How does a small helical protein cover a surface where greasy side chains, exposed backbone and charges of both signs lie close together? Any polar group it buries must give up water, and any charge it brings must live with the neighbours. That is the problem posed by our target, an SRPBCC family protein.

Here is the target: MDSMDEYTKRRSVTKSIVLDADQSIVWELISTPGHLNHVHPFCQVNKPVFWEENHHQDELIYLNGMHYIRSFVNWIPMEGYDLLIGEKDGPQSYVVWKLESISESKSQLTITVFPFMMEKWPRIASYIPFSFWVKPRLTNYLDSVLSGIDFFIQNGEEVPRNFKGRHAWFS

And here is the 72-residue minibinder we start from: MRRAGGRARARDLSQEELRERLRRVLGVPPSDEEYEEAEEEAARNLRARSPADKIDAALFFGPRALRRMLAP

The two are predicted to dock like this:
């Protein structure tokens, strides 16, 4: 398992959701190439670049046209994965998806983001700007993404674009 | 419509039925043409972003990233 210590020193935002599906169903969903096309409310395009047993990478183009690459680092079937995300040759955020069984018909999915925004600032200087700009926007983002996954599971239909509102950074 | 709460219909499915329903959607990937069309729409949207969104992007991503978003 690769060490991601340089990224976990950053400030982070974490959100969780309980899904009405067995862990294996949720894993099948989040491990399917192109699944963001169906569940991500801010996704214009999710296209696999590599989707092999030991190498996963895809594109995520947001509704506003921003083009991110997701480069998966650790991939643990049924338990989750972590990845770097950002523009090609640009700053990268670190993201951890953790999947846990609650029962035979319920799972918990947790997403933690260690964003590149303000990561090089002195921590005292970044506290207020992070809390006022970055954290609220990423919290709203994570809630929307997790809610999109819930919507897809509950309804069997692709999540509507911007279904919980537009996002300043991504739509 | 059932009288039970809002999520009762999802809970009315066996896990096998739920898996099959999800697979029907996940098993139909976009075509190359659909990807190209969506990518073109995304490029148009990038150029049409509001002034407020561009200012917010400049504050967090820096001027180099903003110039890339504004390039023709």
């Amino acid at each position: 398992m690769d060490s991601m210590d340089e990224y976990t020193k950053r400030r982070s935002v974490t959100k969780s959701i309980v899904l009405d599906a067995d862990q294996s169903i949720v894993w099948e969903l989040i491990s399917t190439p192109g699944h963001l096309n169906h569940v991500h409310p801010f996704c214009q395009v999710n296209k696999p670049v590599f989707w092999e047993e030991n190498h996963h990478q895809d594109e995520l183009i947001y509704l506003n046209g921003m083009h991110y690459i997701r480069s998966f680092v650790n991939w643990i079937p049924m338990e989750g994965y972590d990845l770097l995300i950002g523009e090609k040759d640009g700053p990268q955020s670190y993201v951890v998806w953790k999947l846990e069984s609650i029962s035979e018909s319920k799972s918990q999915l947790t997403i933690t983001v260690f964003p590149f925004m303000m990561e090089k600032w002195p921590r005292i200087a970044s506290y207020i700007p992070f809390s006022f700009w970055v954290k609220p926007r990423l919290t709203n983002y994570l809630d929307s993404v997790l809610s999109g996954i819930d919507f897809f599971i509950q309804n069997g239909e692709e999540v509507p674009r911007n279904f919980k509102g537009r996002h300043a950074w991504f739509s | 419509m059932r009288r039970a709460g809002g999520r009762a219909r999802a809970r009315d499915l066996s896990q096998e039925e739920l898996r099959e329903r999800l697979r029907r959607v996940l098993g139909v990937p976009p075509s190359d043409e659909e990807y190209e069309e969506a990518e073109e729409e995304a490029a148009r949207n990038l150029r049409a972003r509001s002034p407020a969104d561009k200012i917010d992007a400049a504050l967090f991503f820096g001027p180099r990233a903003l110039r890339r978003m504004l390039a023709p």

Every structure and binding effect I describe is computed, and none is measured. Each mutant carries one replacement and is compared with the best design so far, which I call the reference.

We begin with R11→H, which, put simply, is predicted to leave the binder sticking just as before. This loop arginine has no lasting partner on the target, and histidine only grazes the target's Q154. Little is given up or gained, and the starting design remains our reference.

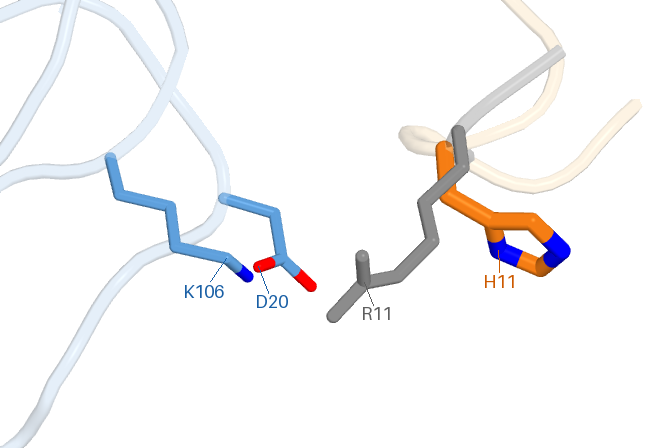
R11→H, with the old side chain in gray, the new one in orange, and target residues D20 and K106 in blue. Here and below, any dashes link polar atoms that lie close in one sampled model; a bond that most other predictions lack is treated as absent in the text.

When you put Y35→D into the second helix, predicted affinity falls. The tyrosine lies against the target's V45 and K47 and hydrogen-bonds to the backbone of N46 between them. Aspartate hardly reaches V45 or K47. You might expect an acid to welcome that lysine, but no salt bridge appears, and the short side chain probably cannot replace a ring covering the strand. We keep tyrosine.

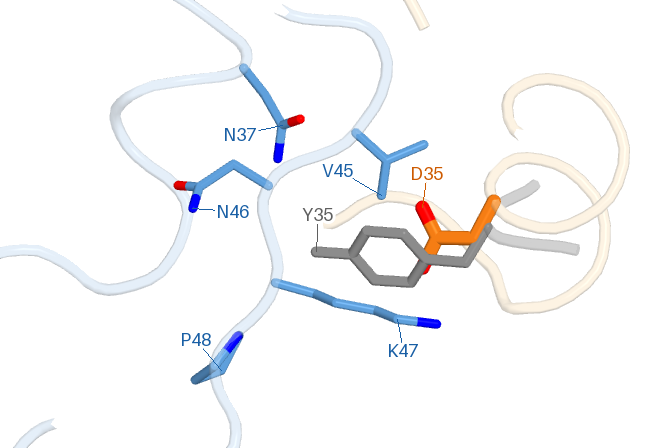
Y35→D beside target residues N37, V45, N46, K47 and P48.

Should A42→S be adopted, the target is expected to be held equally tightly. Alanine and serine, here in the second helix, both rest against the target's Q44. Some contacts shift elsewhere, but the added hydroxyl finds no hydrogen bond across the interface, and alanine stays.

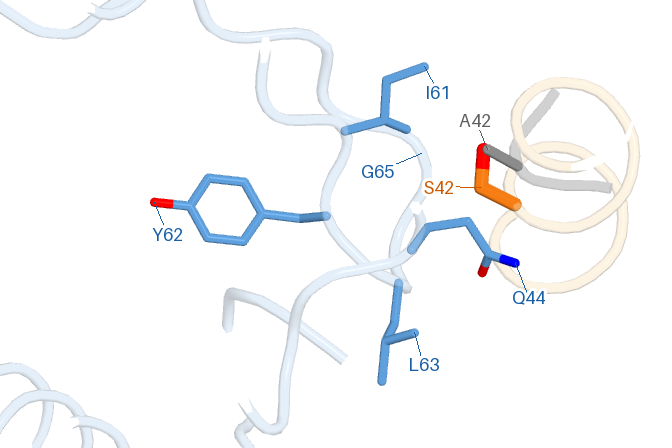
A42→S with the target's Q44, I61, Y62, L63 and G65.

In plain terms, V25→Q leaves the modelled grip about where it was. In the first helix, valine touches the target's H38 and F152. Glutamine keeps F152 and trades H38 for the target's G156, apparently an even exchange. The reference is unchanged.

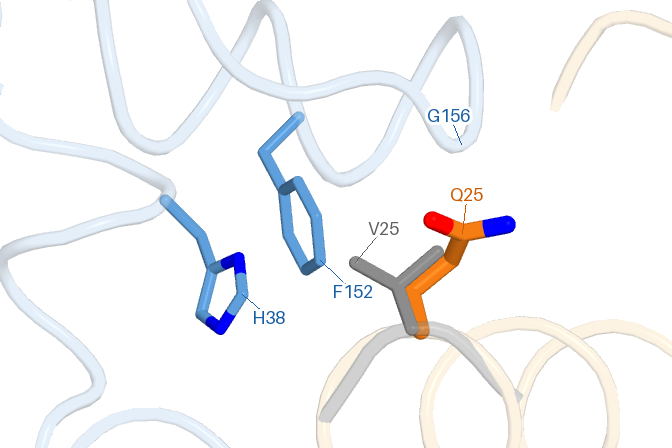
V25→Q among target residues H38, F152 and G156.

Put L26→N in next door, and computed affinity drops. Leucine sits against the target's L29, T32 and F152, whereas asparagine retains only T32. The likely cost is that a polar amide, which prefers water, makes a poor partner for a leucine and an aromatic ring. We keep L26.

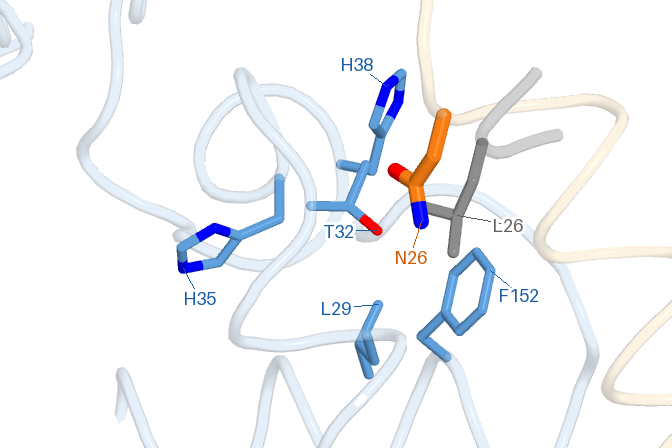
L26→N facing the target's L29, T32, H35, H38 and F152.

If we adopt F61→H in the third helix, the prediction is that the target will be held more tightly. Phenylalanine contacts the target's M66, F116 and M117. Histidine keeps M66, now meets the target's Y68 and F170, and hydrogen-bonds to Y68 and to the backbone of the target's W169. The binder's neighbouring residues adjust too, with L59 taking over from F60 against the target's W133. My inference is that this spot suits a ring that can also satisfy polar partners. This mutant becomes the reference.

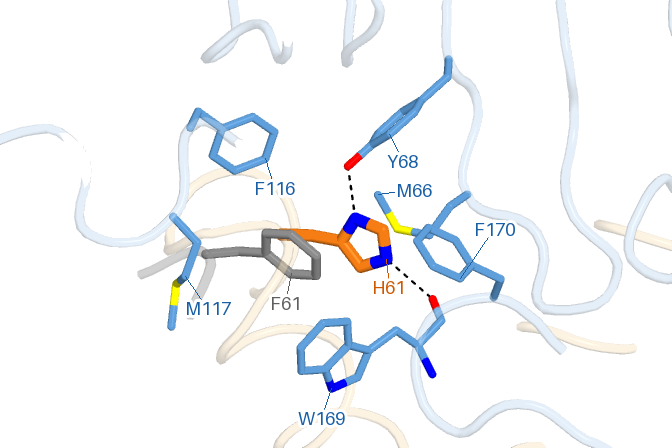
F61→H amid target residues M66, Y68, F116, M117, W169 and F170.

Simply put, R68→K is expected to make the binder stick no differently. Arginine in the fourth helix only brushes the target's H67, while lysine forms a salt bridge with the target's E87. A new ion pair need not pay, perhaps because water already serves both charges well. We stay with arginine.

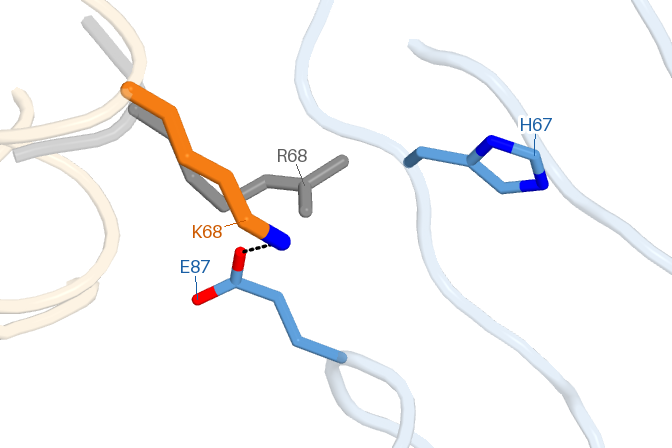
R68→K near the target's H67 and E87.

When you introduce R7→G, predicted affinity holds. This loop arginine lies against the target's N155, hydrogen-bonds to its backbone and pairs with the target's E157. Glycine keeps none of that, which suggests these loop contacts are worth little overall. The replacement is not carried forward.

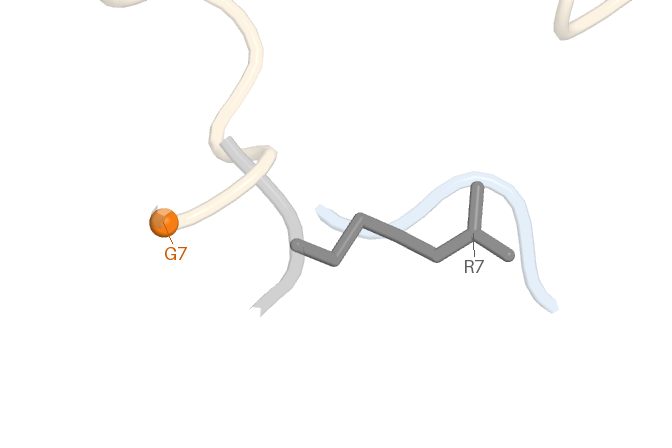
R7→G, with the old binder laid onto the new pose and no target residue close enough to draw.

Should we take R49→M, the computed hold on the target tightens. In the current reference, this loop arginine hydrogen-bonds to the backbone of the target's A168 and S171, but it also sits near the target's R166, positive against positive. Methionine gives up those bonds and merely skims the target's N64. Relief of repulsion is a plausible explanation, although contacts also shift elsewhere, with the binder's N45 settling against N64. The reference now carries both H61 and M49.

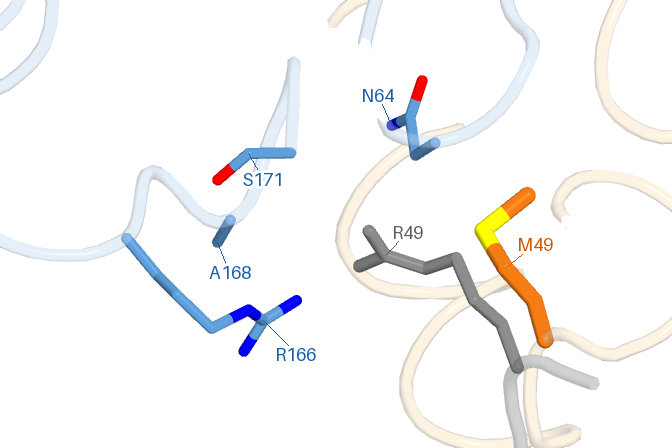
R49→M with target residues N64, R166, A168 and S171.

In short, V25→R is predicted to leave the binder sticking as well as before. Like glutamine earlier, arginine keeps the target's F152 and exchanges H38 for G156, this time adding a hydrogen bond to that glycine's backbone. The carbon stems of both long side chains may stand in for valine, which we retain.

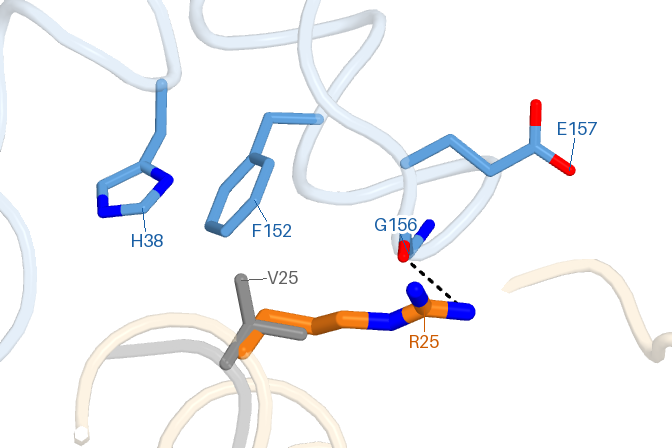
V25→R alongside the target's H38, F152, G156 and E157.

With R21→Q in the first helix, modelled affinity stays level. Arginine hydrogen-bonds to the backbone of the target's I153 and Q154 and touches G156, and glutamine preserves only the G156 contact. New contacts elsewhere, including a hydrogen bond from the binder's R9 to the target's N155, may compensate. R21 remains.

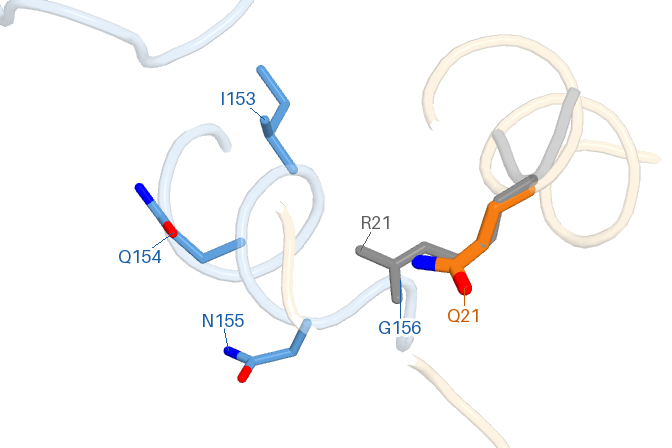
R21→Q next to target residues I153, Q154, N155 and G156.

Were H61→V adopted, the target would be held more weakly, according to the prediction. Valine touches the target's W169 and F170, and its backbone hydrogen-bonds to the target's Y68. But histidine's contacts with the target's M66 and its packing against Y68 are gone, along with the hydrogen bond to the W169 backbone. That fits the idea that this position benefits from both a ring and polarity. We keep histidine.

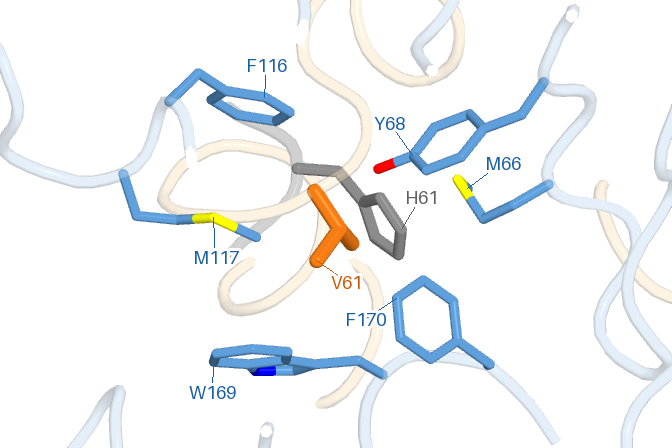
H61→V among the target's M66, Y68, F116, M117, W169 and F170.

Now R7→G comes up again, on the reference containing M49, and put simply, predicted binding is unchanged. Here arginine hydrogen-bonds to the backbone of the target's G156 and forms a salt bridge with E157 beside it, while glycine has no persistent partner. Again the contacts look dispensable, and again the reference stands.

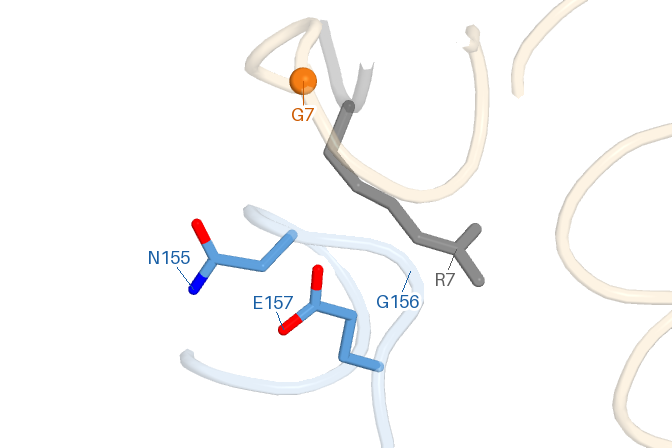
R7→G with target residues N155, G156 and E157.

When you place L18→Q in the first helix, computed affinity holds steady. Leucine contacts the target's A21 and I153. Glutamine keeps A21, swaps I153 for the target's I25 and hydrogen-bonds to the backbone of the target's D20. Finding a partner for the amide may offset the lost hydrophobic contact. Leucine stays.

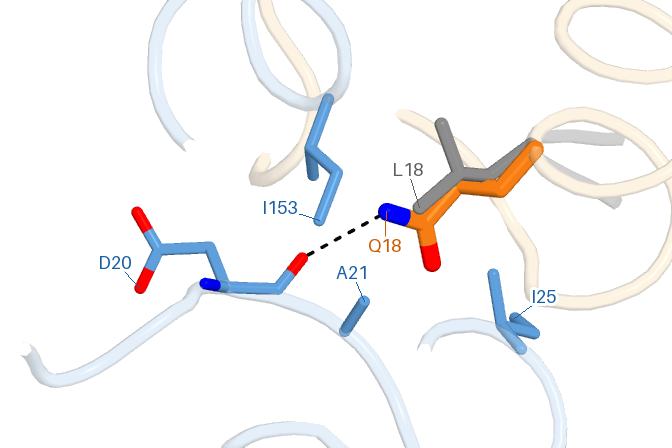
L18→Q near the target's D20, A21, I25 and I153.

Should R23→N go into the same helix, we expect the target to be held about as tightly. Arginine forms a salt bridge with the target's E28, which asparagine scarcely reaches. The binder's R19 gains packing against that glutamate, possibly cushioning the loss. We keep R23.

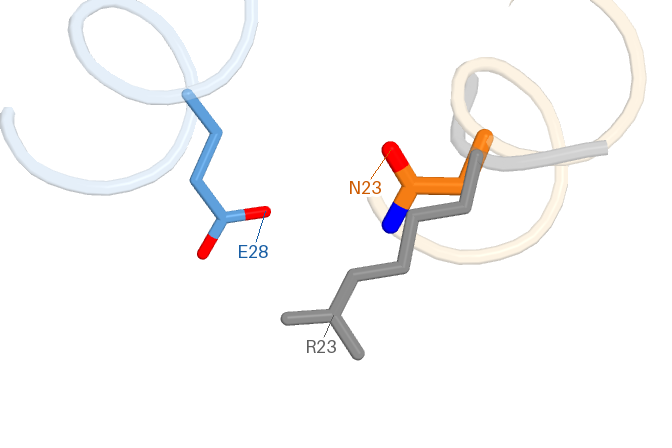
R23→N opposite target residue E28.

Put plainly, L46→T makes no real difference to the predicted grip. This second-helix leucine touches the target's G65 and makes a backbone-to-backbone hydrogen bond with the target's N64. Threonine loses the G65 contact but still bonds to the N64 backbone, so leucine's bulk seems unnecessary here. The reference stays as it is.

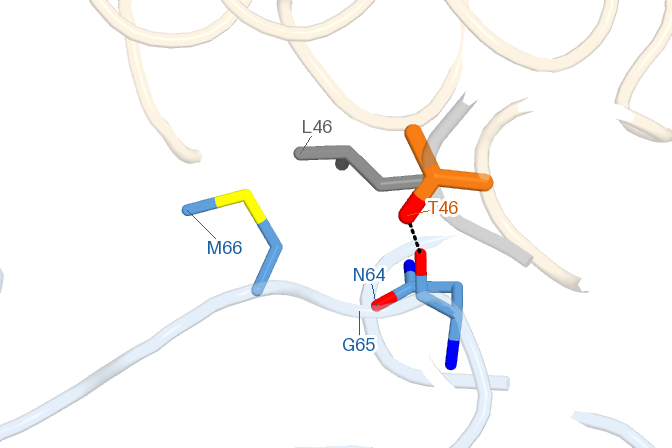
L46→T beside the target's N64, G65 and M66.

The best design overall therefore carries F61→H and R49→M. It is predicted to bind far better than the starting design, and its interface is modelled with confidence.

Here is its sequence: MRRAGGRARARDLSQEELRERLRRVLGVPPSDEEYEEAEEEAARNLRAMSPADKIDAALFHGPRALRRMLAP

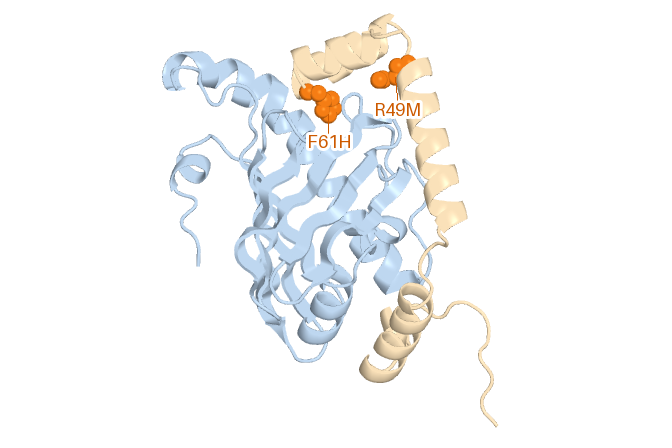
The whole final complex, with the target in pale blue, the binder in pale orange, and the side chains from F61→H and R49→M as orange spheres.

So what does this target want? The predictions favor a hydrophobic side chain at binder position 26, against the target's L29 and F152, and a large one such as tyrosine at 35, lying along the target's strand from V45 to K47. At binder position 61 they prefer histidine, which both packs and hydrogen-bonds, to either phenylalanine or valine. At 49 they prefer neutral methionine to arginine.

They are more tolerant at binder positions 7, 11, 18, 21, 23, 25, 42, 46 and 68, at least for these replacements taken singly, so a salt bridge or hydrogen bond alone is a poor guide to importance. What they disfavor is trading the packing at binder positions 26 and 35 for small polar side chains, removing the polar ring at 61 and, it seems, placing a positive charge beside the target's R166.